# Recognition of a barstar family protein by a nanobody

The target was a barstar family protein from Streptomyces, possibly a single domain of it. The site examined was made up of β-strands, neighbouring loops and a little helical surface.

Target sequence: MHIITAGGGVCLDELLPASGSVYVARLSGQDMPDEIATFQHFYEFLKFPEYFGWNWNAFYDCMRDLRWLSSDYHVLIIESAESILSEDDVAREEFFRTLLRVGQAWSYTKRPEGVTLSKLSVVLSCGTESASSLARWLGELQNPRKC

Starting nanobody sequence: QVQLQESGGGLVQAGGSLTLSCAVSGLTFSNYAMGWFRQAPGKEREFVAAINRDGDITYYTDSVKGRFTISRDNAKNTVFLQMNSLKPEDTAVYYCAAVRSTPNVFHFGPNGELYWGQGTQVTVSS

In silico complex, binder last:
Amino acid sequence: MHIITAGGGVCLDELLPASGSVYVARLSGQDMPDEIATFQHFYEFLKFPEYFGWNWNAFYDCMRDLRWLSSDYHVLIIESAESILSEDDVAREEFFRTLLRVGQAWSYTKRPEGVTLSKLSVVLSCGTESASSLARWLGELQNPRKC
Amino acid sequence: QVQLQESGGGLVQAGGSLTLSCAVSGLTFSNYAMGWFRQAPGKEREFVAAINRDGDITYYTDSVKGRFTISRDNAKNTVFLQMNSLKPEDTAVYYCAAVRSTPNVFHFGPNGELYWGQGTQVTVSS
Repeated sequence: MHIITAGGGVCLDELLPASGSVYVARLSGQDMPDEIATFQHFYEFLKFPEYFGWNWNAFYDCMRDLRWLSSDYHVLIIESAESILSEDDVAREEFFRTLLRVGQAWSYTKRPEGVTLSKLSVVLSCGTESASSLARWLGELQNPRKC
Repeated sequence: QVQLQESGGGLVQAGGSLTLSCAVSGLTFSNYAMGWFRQAPGKEREFVAAINRDGDITYYTDSVKGRFTISRDNAKNTVFLQMNSLKPEDTAVYYCAAVRSTPNVFHFGPNGELYWGQGTQVTVSS
């Protein structure tokens, strides 16, 4: 998962398709104020199948699959990442925990000899002041402190 | 009838530069994302660069970053690939591609619904 600072557009020249096809979806955290809106946004732009169950387990299952997109690489850009589920802290935590699990699942994908592996890159774009806070918060999600 | 016509290929010394152009007709160019792919002998076609319909988002494969620049001119229905610091490994047939897109989604690849050009040969000698 990549966090970048953006001033209005997204330059993806640092993203790394080696060969093959690329599917790019650009989403906005401003369109993800609540759980249902978030699922609708992903369903539309990542073309989730009609059997999508509209819950976090179904979201995870679709996000770790993506084979219906028929692409070797997948790039998900979420602009205004500070706005994702800004009105629902519980759902926001679940969303990011789920994305971290998805990223881990994709990192275990074996590379066939001489063939480009299917990969998922998630790019979170946010304001300069929000980027450090978001990175720290994501780090705490992966390694929560205990009292 | 949709046509994509590449030009600007040729033979060039390593370290040299070329500009590829792709003139597009038979579609509403501003509704299409554009890209460049290449295929070296004995290899699969690989993605090189893409630009979204508005020109504000660009993508490059890792091996060309900092050396190649994709751009478009919607008034001329043309996409360009500026290739600098060319290497023998850049030798390939270069293909222009167009895909109908929205502001939010585009997909380049041999599996997508793409319009393809005929290709132009780029040969980089050492």

Every structure and outcome described here was computed rather than measured. Residues are numbered sequentially along each chain, not by an antibody scheme, and belong to the nanobody unless assigned to the target. Each variant was built on, and compared with, the best design so far, called the working design.

1. The first variant combined p.Asn52Ile and p.Tyr59Ile in CDR2 with p.Pro103Arg in CDR3. The starting nanobody had no dependable pose from which to read contacts. The mutations were predicted to strengthen binding, and the variant became the working design. Ile59 rested on target Leu12 and Val24, a plausible match of aliphatic surfaces. Ile52 lay against target Arg26, which Arg103 grazed. No mutation could be credited alone.

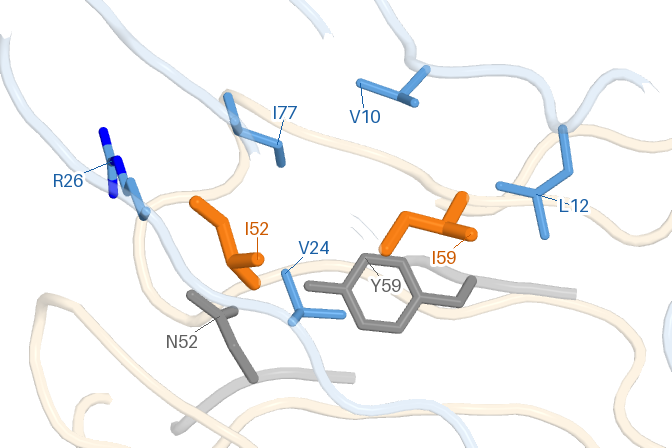
Mutations p.Tyr59Ile and p.Asn52Ile near target Leu12, Val24 and Arg26, with old side chains gray, new ones orange and target residues blue. Here and below, any dashes link polar atoms that lie close in one sampled model; the text follows the consensus of the predictions, so the two can differ.

2. Mutations p.Arg103Lys, p.Asn104Pro and p.Phe106Trp altered CDR3. Arg103 had grazed target Arg26, Asn104 had hydrogen-bonded to that residue's backbone and touched target Phe45, and Phe106 had packed and paired backbones with target Val24. The variant looked like a far worse binder in prediction and was discarded. No reliable pose emerged. Proline lacks an amide hydrogen and may have disrupted the backbone pairing.

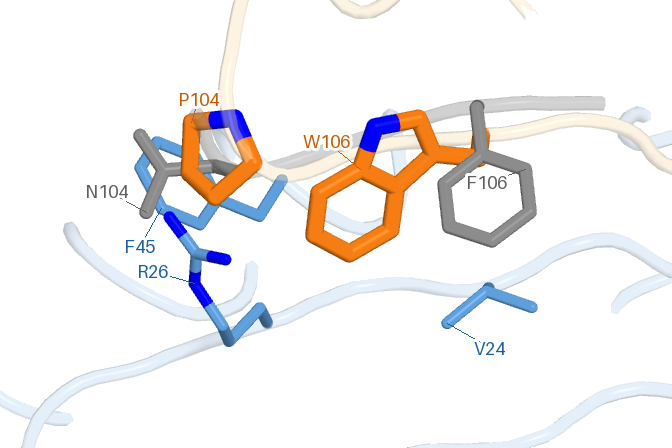
Mutations p.Asn104Pro and p.Phe106Trp beside target Val24, Arg26 and Phe45.

3. Next came p.Ile52Arg, p.Ile59Val and p.Phe108Tyr. Ile52 had contacted target Arg26, Ile59 target Leu12 and Val24, and Phe108 the backbone of target Val22. Once these were introduced, the nanobody became a much weaker predicted binder, and they were dropped. Its placement was uncertain. Arg52 may have repelled target Arg26, while the shorter valine offered less surface for packing.

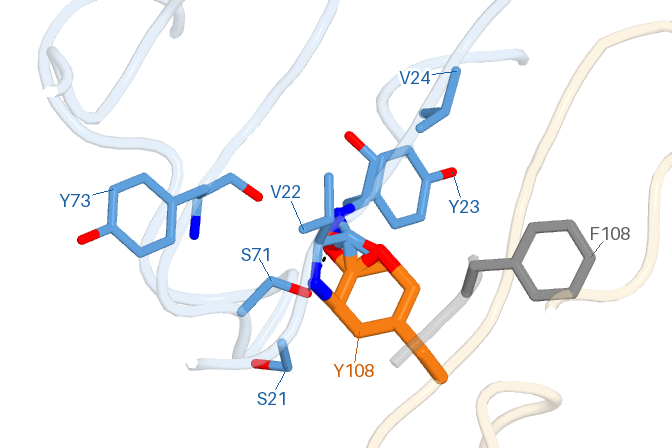
Mutation p.Phe108Tyr near target Val22, Tyr23 and Val24.

4. This variant carried p.Ile52Ser, p.Val105Gln and p.Pro110Glu. Ile52 had leaned on target Arg26, Val105 had met target Tyr23 and Phe45, and Pro110 had brushed target Ser21. One would expect it to bind more tightly, and it became the working design. Ser52 only skimmed target Arg26, Gln105 retained target Tyr23, and Glu110 made no lasting contact. Elsewhere, Glu44, Phe47 and Ile59 gained packing on target Ala18, Val22 and Val75, respectively, suggesting that the benefit came from better overall seating.

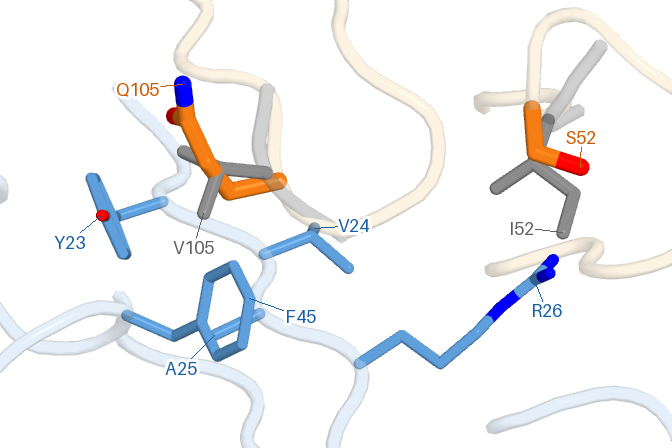
Mutations p.Val105Gln and p.Ile52Ser near target Tyr23, Arg26 and Phe45.

5. Mutations p.Ser52Tyr, p.Arg103Ser and p.Phe108Asp replaced the two residues close to target Arg26 and the backbone partner of target Val22. With these swapped in, the nanobody ended up a far weaker predicted binder and was set aside. No convincing pose remained, although a like-charge pairing had been removed. Aspartate, a poor strand former, may have unsettled the pairing at 108.

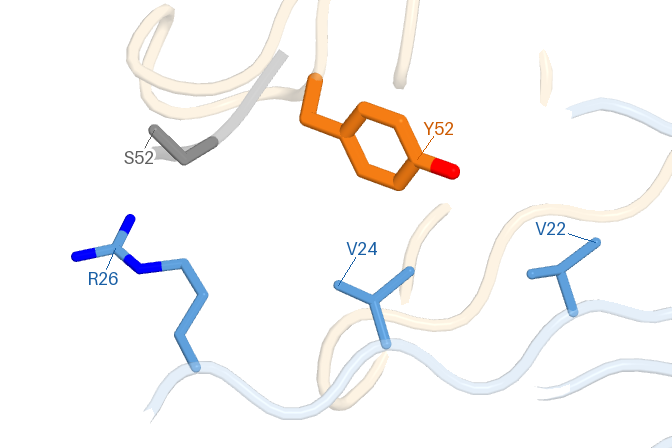
Mutation p.Ser52Tyr with target Val22, Val24 and Arg26.

6. The next set was p.Gln105Tyr, p.His107Trp and p.Phe108Val. Gln105 and His107 had lain against target Tyr23, with His107 also touching target Ser71 and hydrogen-bonding to the backbone of target Ser70. Phe108 had paired with target Val22. Once these mutations were made, the modelled interaction was severely undermined, and none was kept. The pose was unresolved, perhaps because two larger rings crowded target Tyr23.

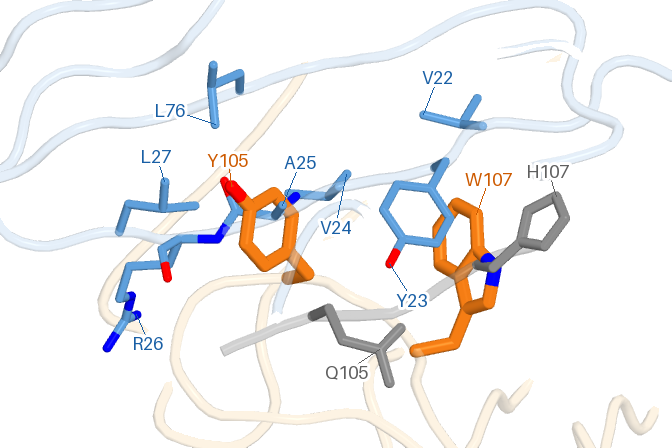
Mutations p.His107Trp and p.Gln105Tyr, overlaid on the working design's pose, near target Val22, Tyr23 and Val24.

7. Mutations p.Ile59Tyr and p.Arg103Pro restored starting residues, alongside p.Arg100Glu. Ile59 had nestled among target Val10, Leu12, Val24 and Val75, Arg103 had neighboured target Arg26, and Arg100 had lacked a steady partner. The set greatly weakened predicted binding and was rejected. Like the starting nanobody, the variant had no settled pose. Tyrosine was possibly too bulky for the aliphatic patch.

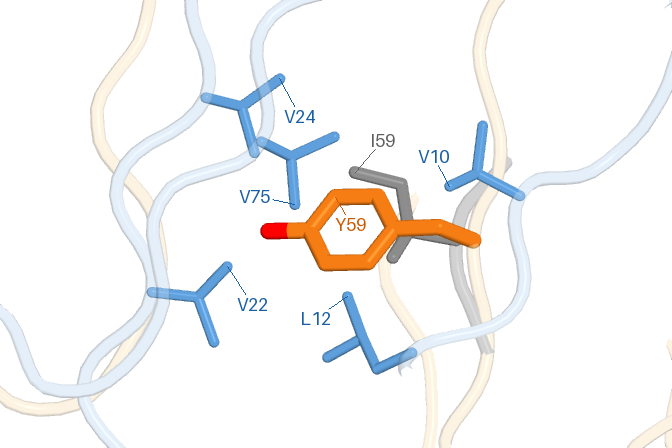
Mutation p.Ile59Tyr, overlaid on the working design's pose, among target Val10, Leu12, Val24 and Val75.

8. Here p.Ile57Asp accompanied p.Phe106Tyr and p.His107Leu. Ile57 had packed against target Arg26 and Ile77, Phe106 against target Val24, and His107 against target Tyr23 and Ser71. The variant looked like a much poorer binder in the model and was not retained. It found no clear placement. Aspartate probably suited target Ile77 poorly, and leucine could not supply a side-chain hydrogen bond.

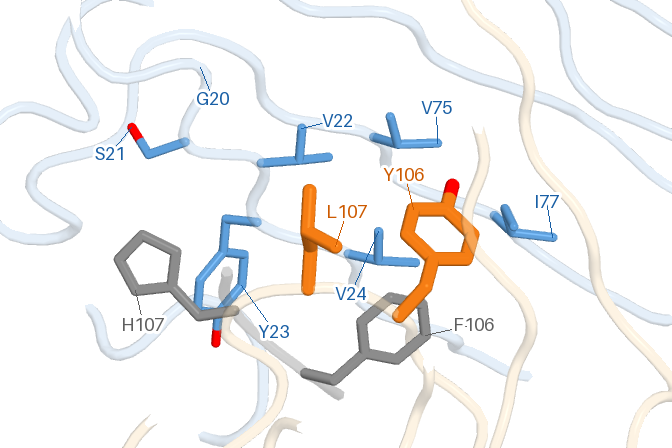
Mutations p.His107Leu and p.Phe106Tyr, overlaid on the working design's pose, near target Tyr23, Val24 and Val75.

9. Mutations p.Thr58His, p.Ile59Leu and p.Asn111Tyr followed. Thr58 had paired backbones with target Val10, Ile59 had covered the aliphatic patch, and Asn111 had no regular contact. The nanobody became a weaker predicted binder, so the working design stood. His58 merely brushed target Cys11 and Leu12, Leu59 moved to target Leu16, and Tyr111 met target Ser70. Phe47 traded target Leu12 and Val22 for Leu16 and Ala18, Glu44 lost target Ala18, and His107 gained a hydrogen bond to target Ser71. The nanobody had apparently slipped, perhaps for want of strand-favoring, β-branched residues at 58 and 59.

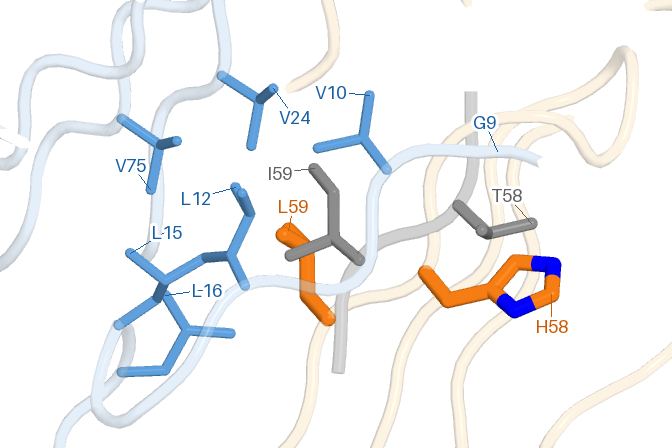
Mutations p.Ile59Leu and p.Thr58His near target Val10, Leu12 and Leu16.

10. This variant joined p.Thr58Tyr, p.Arg103Glu and p.Asn104Ala. Thr58 had bonded to the backbone of target Val10, Arg103 had sat near target Arg26, and Asn104 had engaged target Arg26 and Phe45. One would expect far weaker binding, and the mutations were abandoned. No credible pose appeared, despite Glu103 being opposite in charge to target Arg26. Losing the asparagine side chain's hydrogen bond may have contributed.

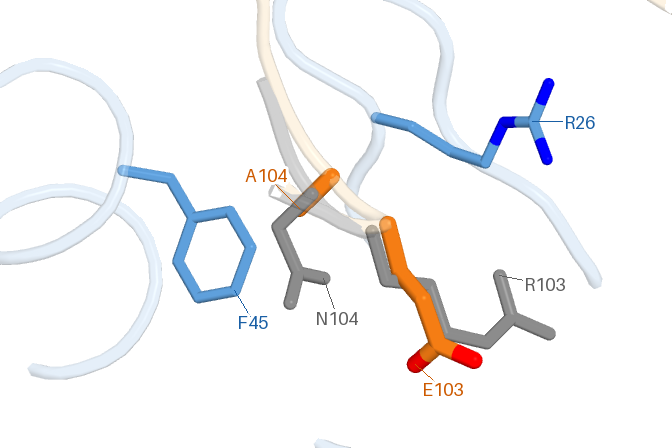
Mutations p.Asn104Ala and p.Arg103Glu beside target Arg26 and Phe45.

11. Mutations p.Ser52Thr, p.Phe108Asp and p.Gly109Arg were then combined. Ser52 and Gly109 had lightly touched target Arg26 and Ser21, respectively, and Phe108 had paired with target Val22. With these in place, the nanobody ended up a much weaker predicted binder and was passed over. Its position was again indeterminate. Sharing p.Phe108Asp with variant 5 cast suspicion on that mutation without isolating it.

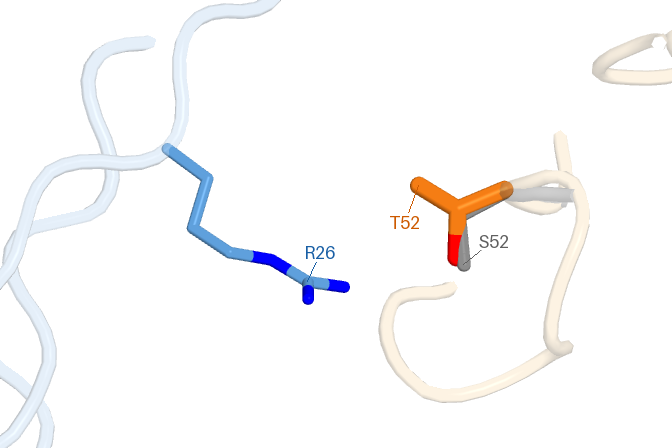
Mutation p.Ser52Thr, overlaid on the working design's pose, beside target Arg26.

12. The mutations were p.Ser52Ala, p.Phe106Leu and p.Phe108Gly. Ser52 had skimmed target Arg26, while the phenylalanines had paired with target Val24 and Val22. The modelled interaction was badly undermined, and the working design was kept. No trustworthy pose survived. Backbone bonds need no particular side chain, but the rings may have held CDR3 in shape.

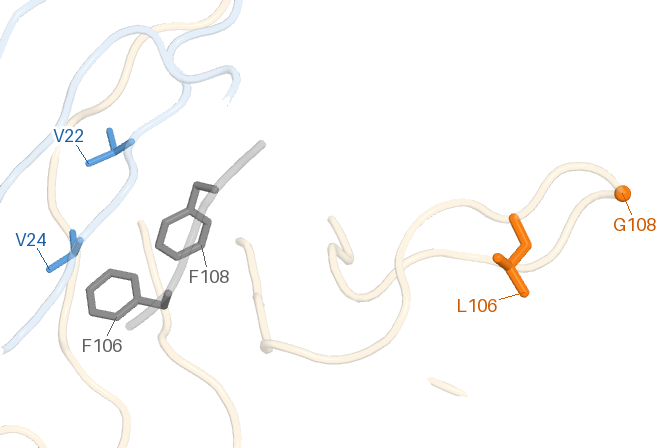
Mutations p.Phe106Leu and p.Phe108Gly, overlaid on the working design's pose, near target Val22 and Val24.

13. Mutations p.Asp56Val, p.Ile57Glu and p.Phe106Val came together. Asp56 had formed a salt bridge with target Arg26 while close to target Glu79, Ile57 had touched target Arg26 and Ile77, and Phe106 target Val24. The set sharply weakened predicted binding and was discarded. The pose was undefined, plausibly because both the bridging acid and nonpolar packing were lost.

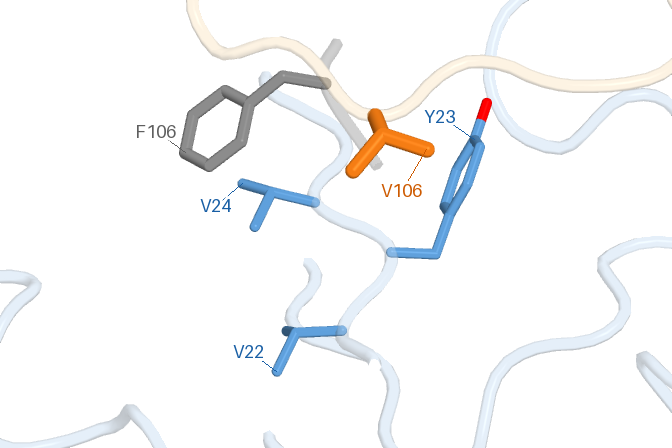
Mutation p.Phe106Val beside target Val22, Tyr23 and Val24.

14. Mutations p.Asp56Glu, p.Phe106Trp and p.Phe108Tyr altered the partners of target Arg26, Val24 and Val22, respectively. The variant looked like a far worse binder by computation and was not adopted. Charge and aromatic character were conserved, yet no firm pose resulted, hinting that side-chain size mattered.

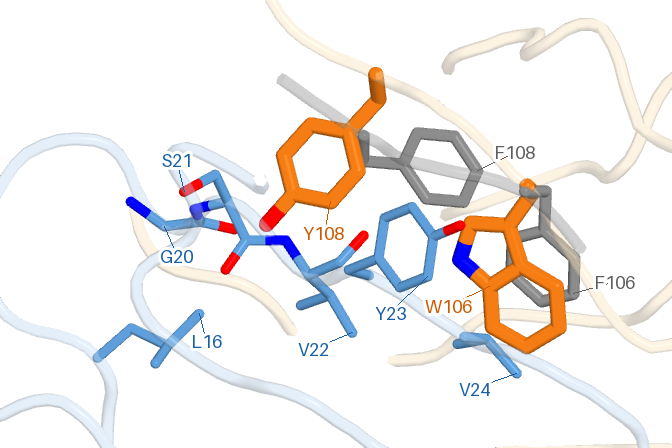
Mutations p.Phe108Tyr and p.Phe106Trp, overlaid on the working design's pose, near target Leu16, Val22 and Val24.

15. Mutations p.Asp54Glu, p.Arg100Glu and p.Gly112His replaced residues with no persistent target contact. Once they were introduced, the nanobody became a tighter predicted binder, and all were kept. Glu54 formed a salt bridge with target Arg26, presumably through its longer reach. Arg103 gained a backbone hydrogen bond with target Arg26 and a salt bridge with target Glu79. Glu100 and His112 made no steady contact, so their roles were unclear, although Glu100 now seemed an unlikely sole cause of variant 7's decline.

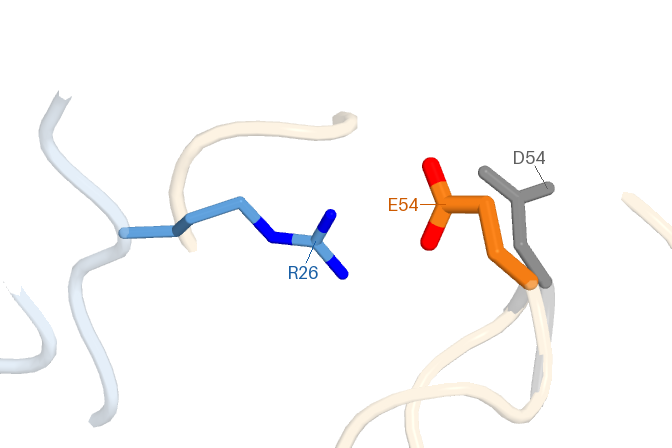
Mutation p.Asp54Glu beside target Arg26.

Variant 15 was the best design overall, with a confidently modelled interface and far better predicted binding than the starting nanobody.

Final nanobody sequence: QVQLQESGGGLVQAGGSLTLSCAVSGLTFSNYAMGWFRQAPGKEREFVAAISREGDITIYTDSVKGRFTISRDNAKNTVFLQMNSLKPEDTAVYYCAAVESTRNQFHFGENHELYWGQGTQVTVSS

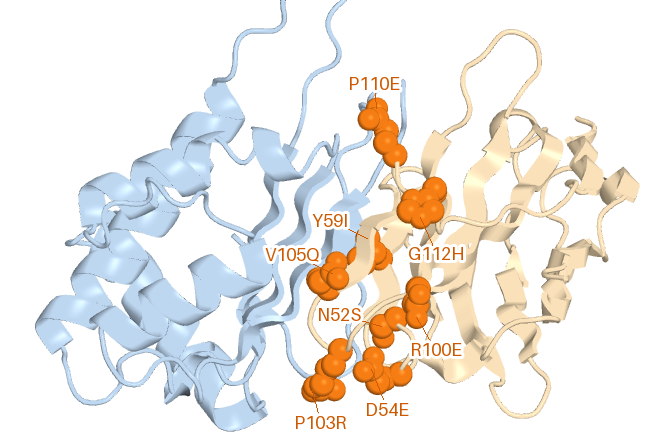
The whole final complex, with the target pale blue, the nanobody pale orange and side chains differing from the start as orange spheres.

The predictions favored backbone pairing along two stretches of the target. Asn104, Phe106 and Phe108 paired with target Arg26, Val24 and Val22, while Thr58, Tyr60 and Asp62 ran along target Val10 to Leu12. They also favored nonpolar cover: isoleucine at 59 on target Val10, Leu12, Val24 and Val75, isoleucine at 57 on target Ile77, and phenylalanine at 47 on target Leu12 and Val22. Glu54 and Asp56 suited target Arg26, Arg103 suited target Glu79, and Gln105 and His107 fitted against target Tyr23.

The predictions argued against replacing Arg103, Asn104, Phe106, His107 or Phe108, even conservatively where that was tried, and against acids at 57, rings at 58, or tyrosine, valine or leucine at 59. Because mutations always came in threes, these preferences remained inferences.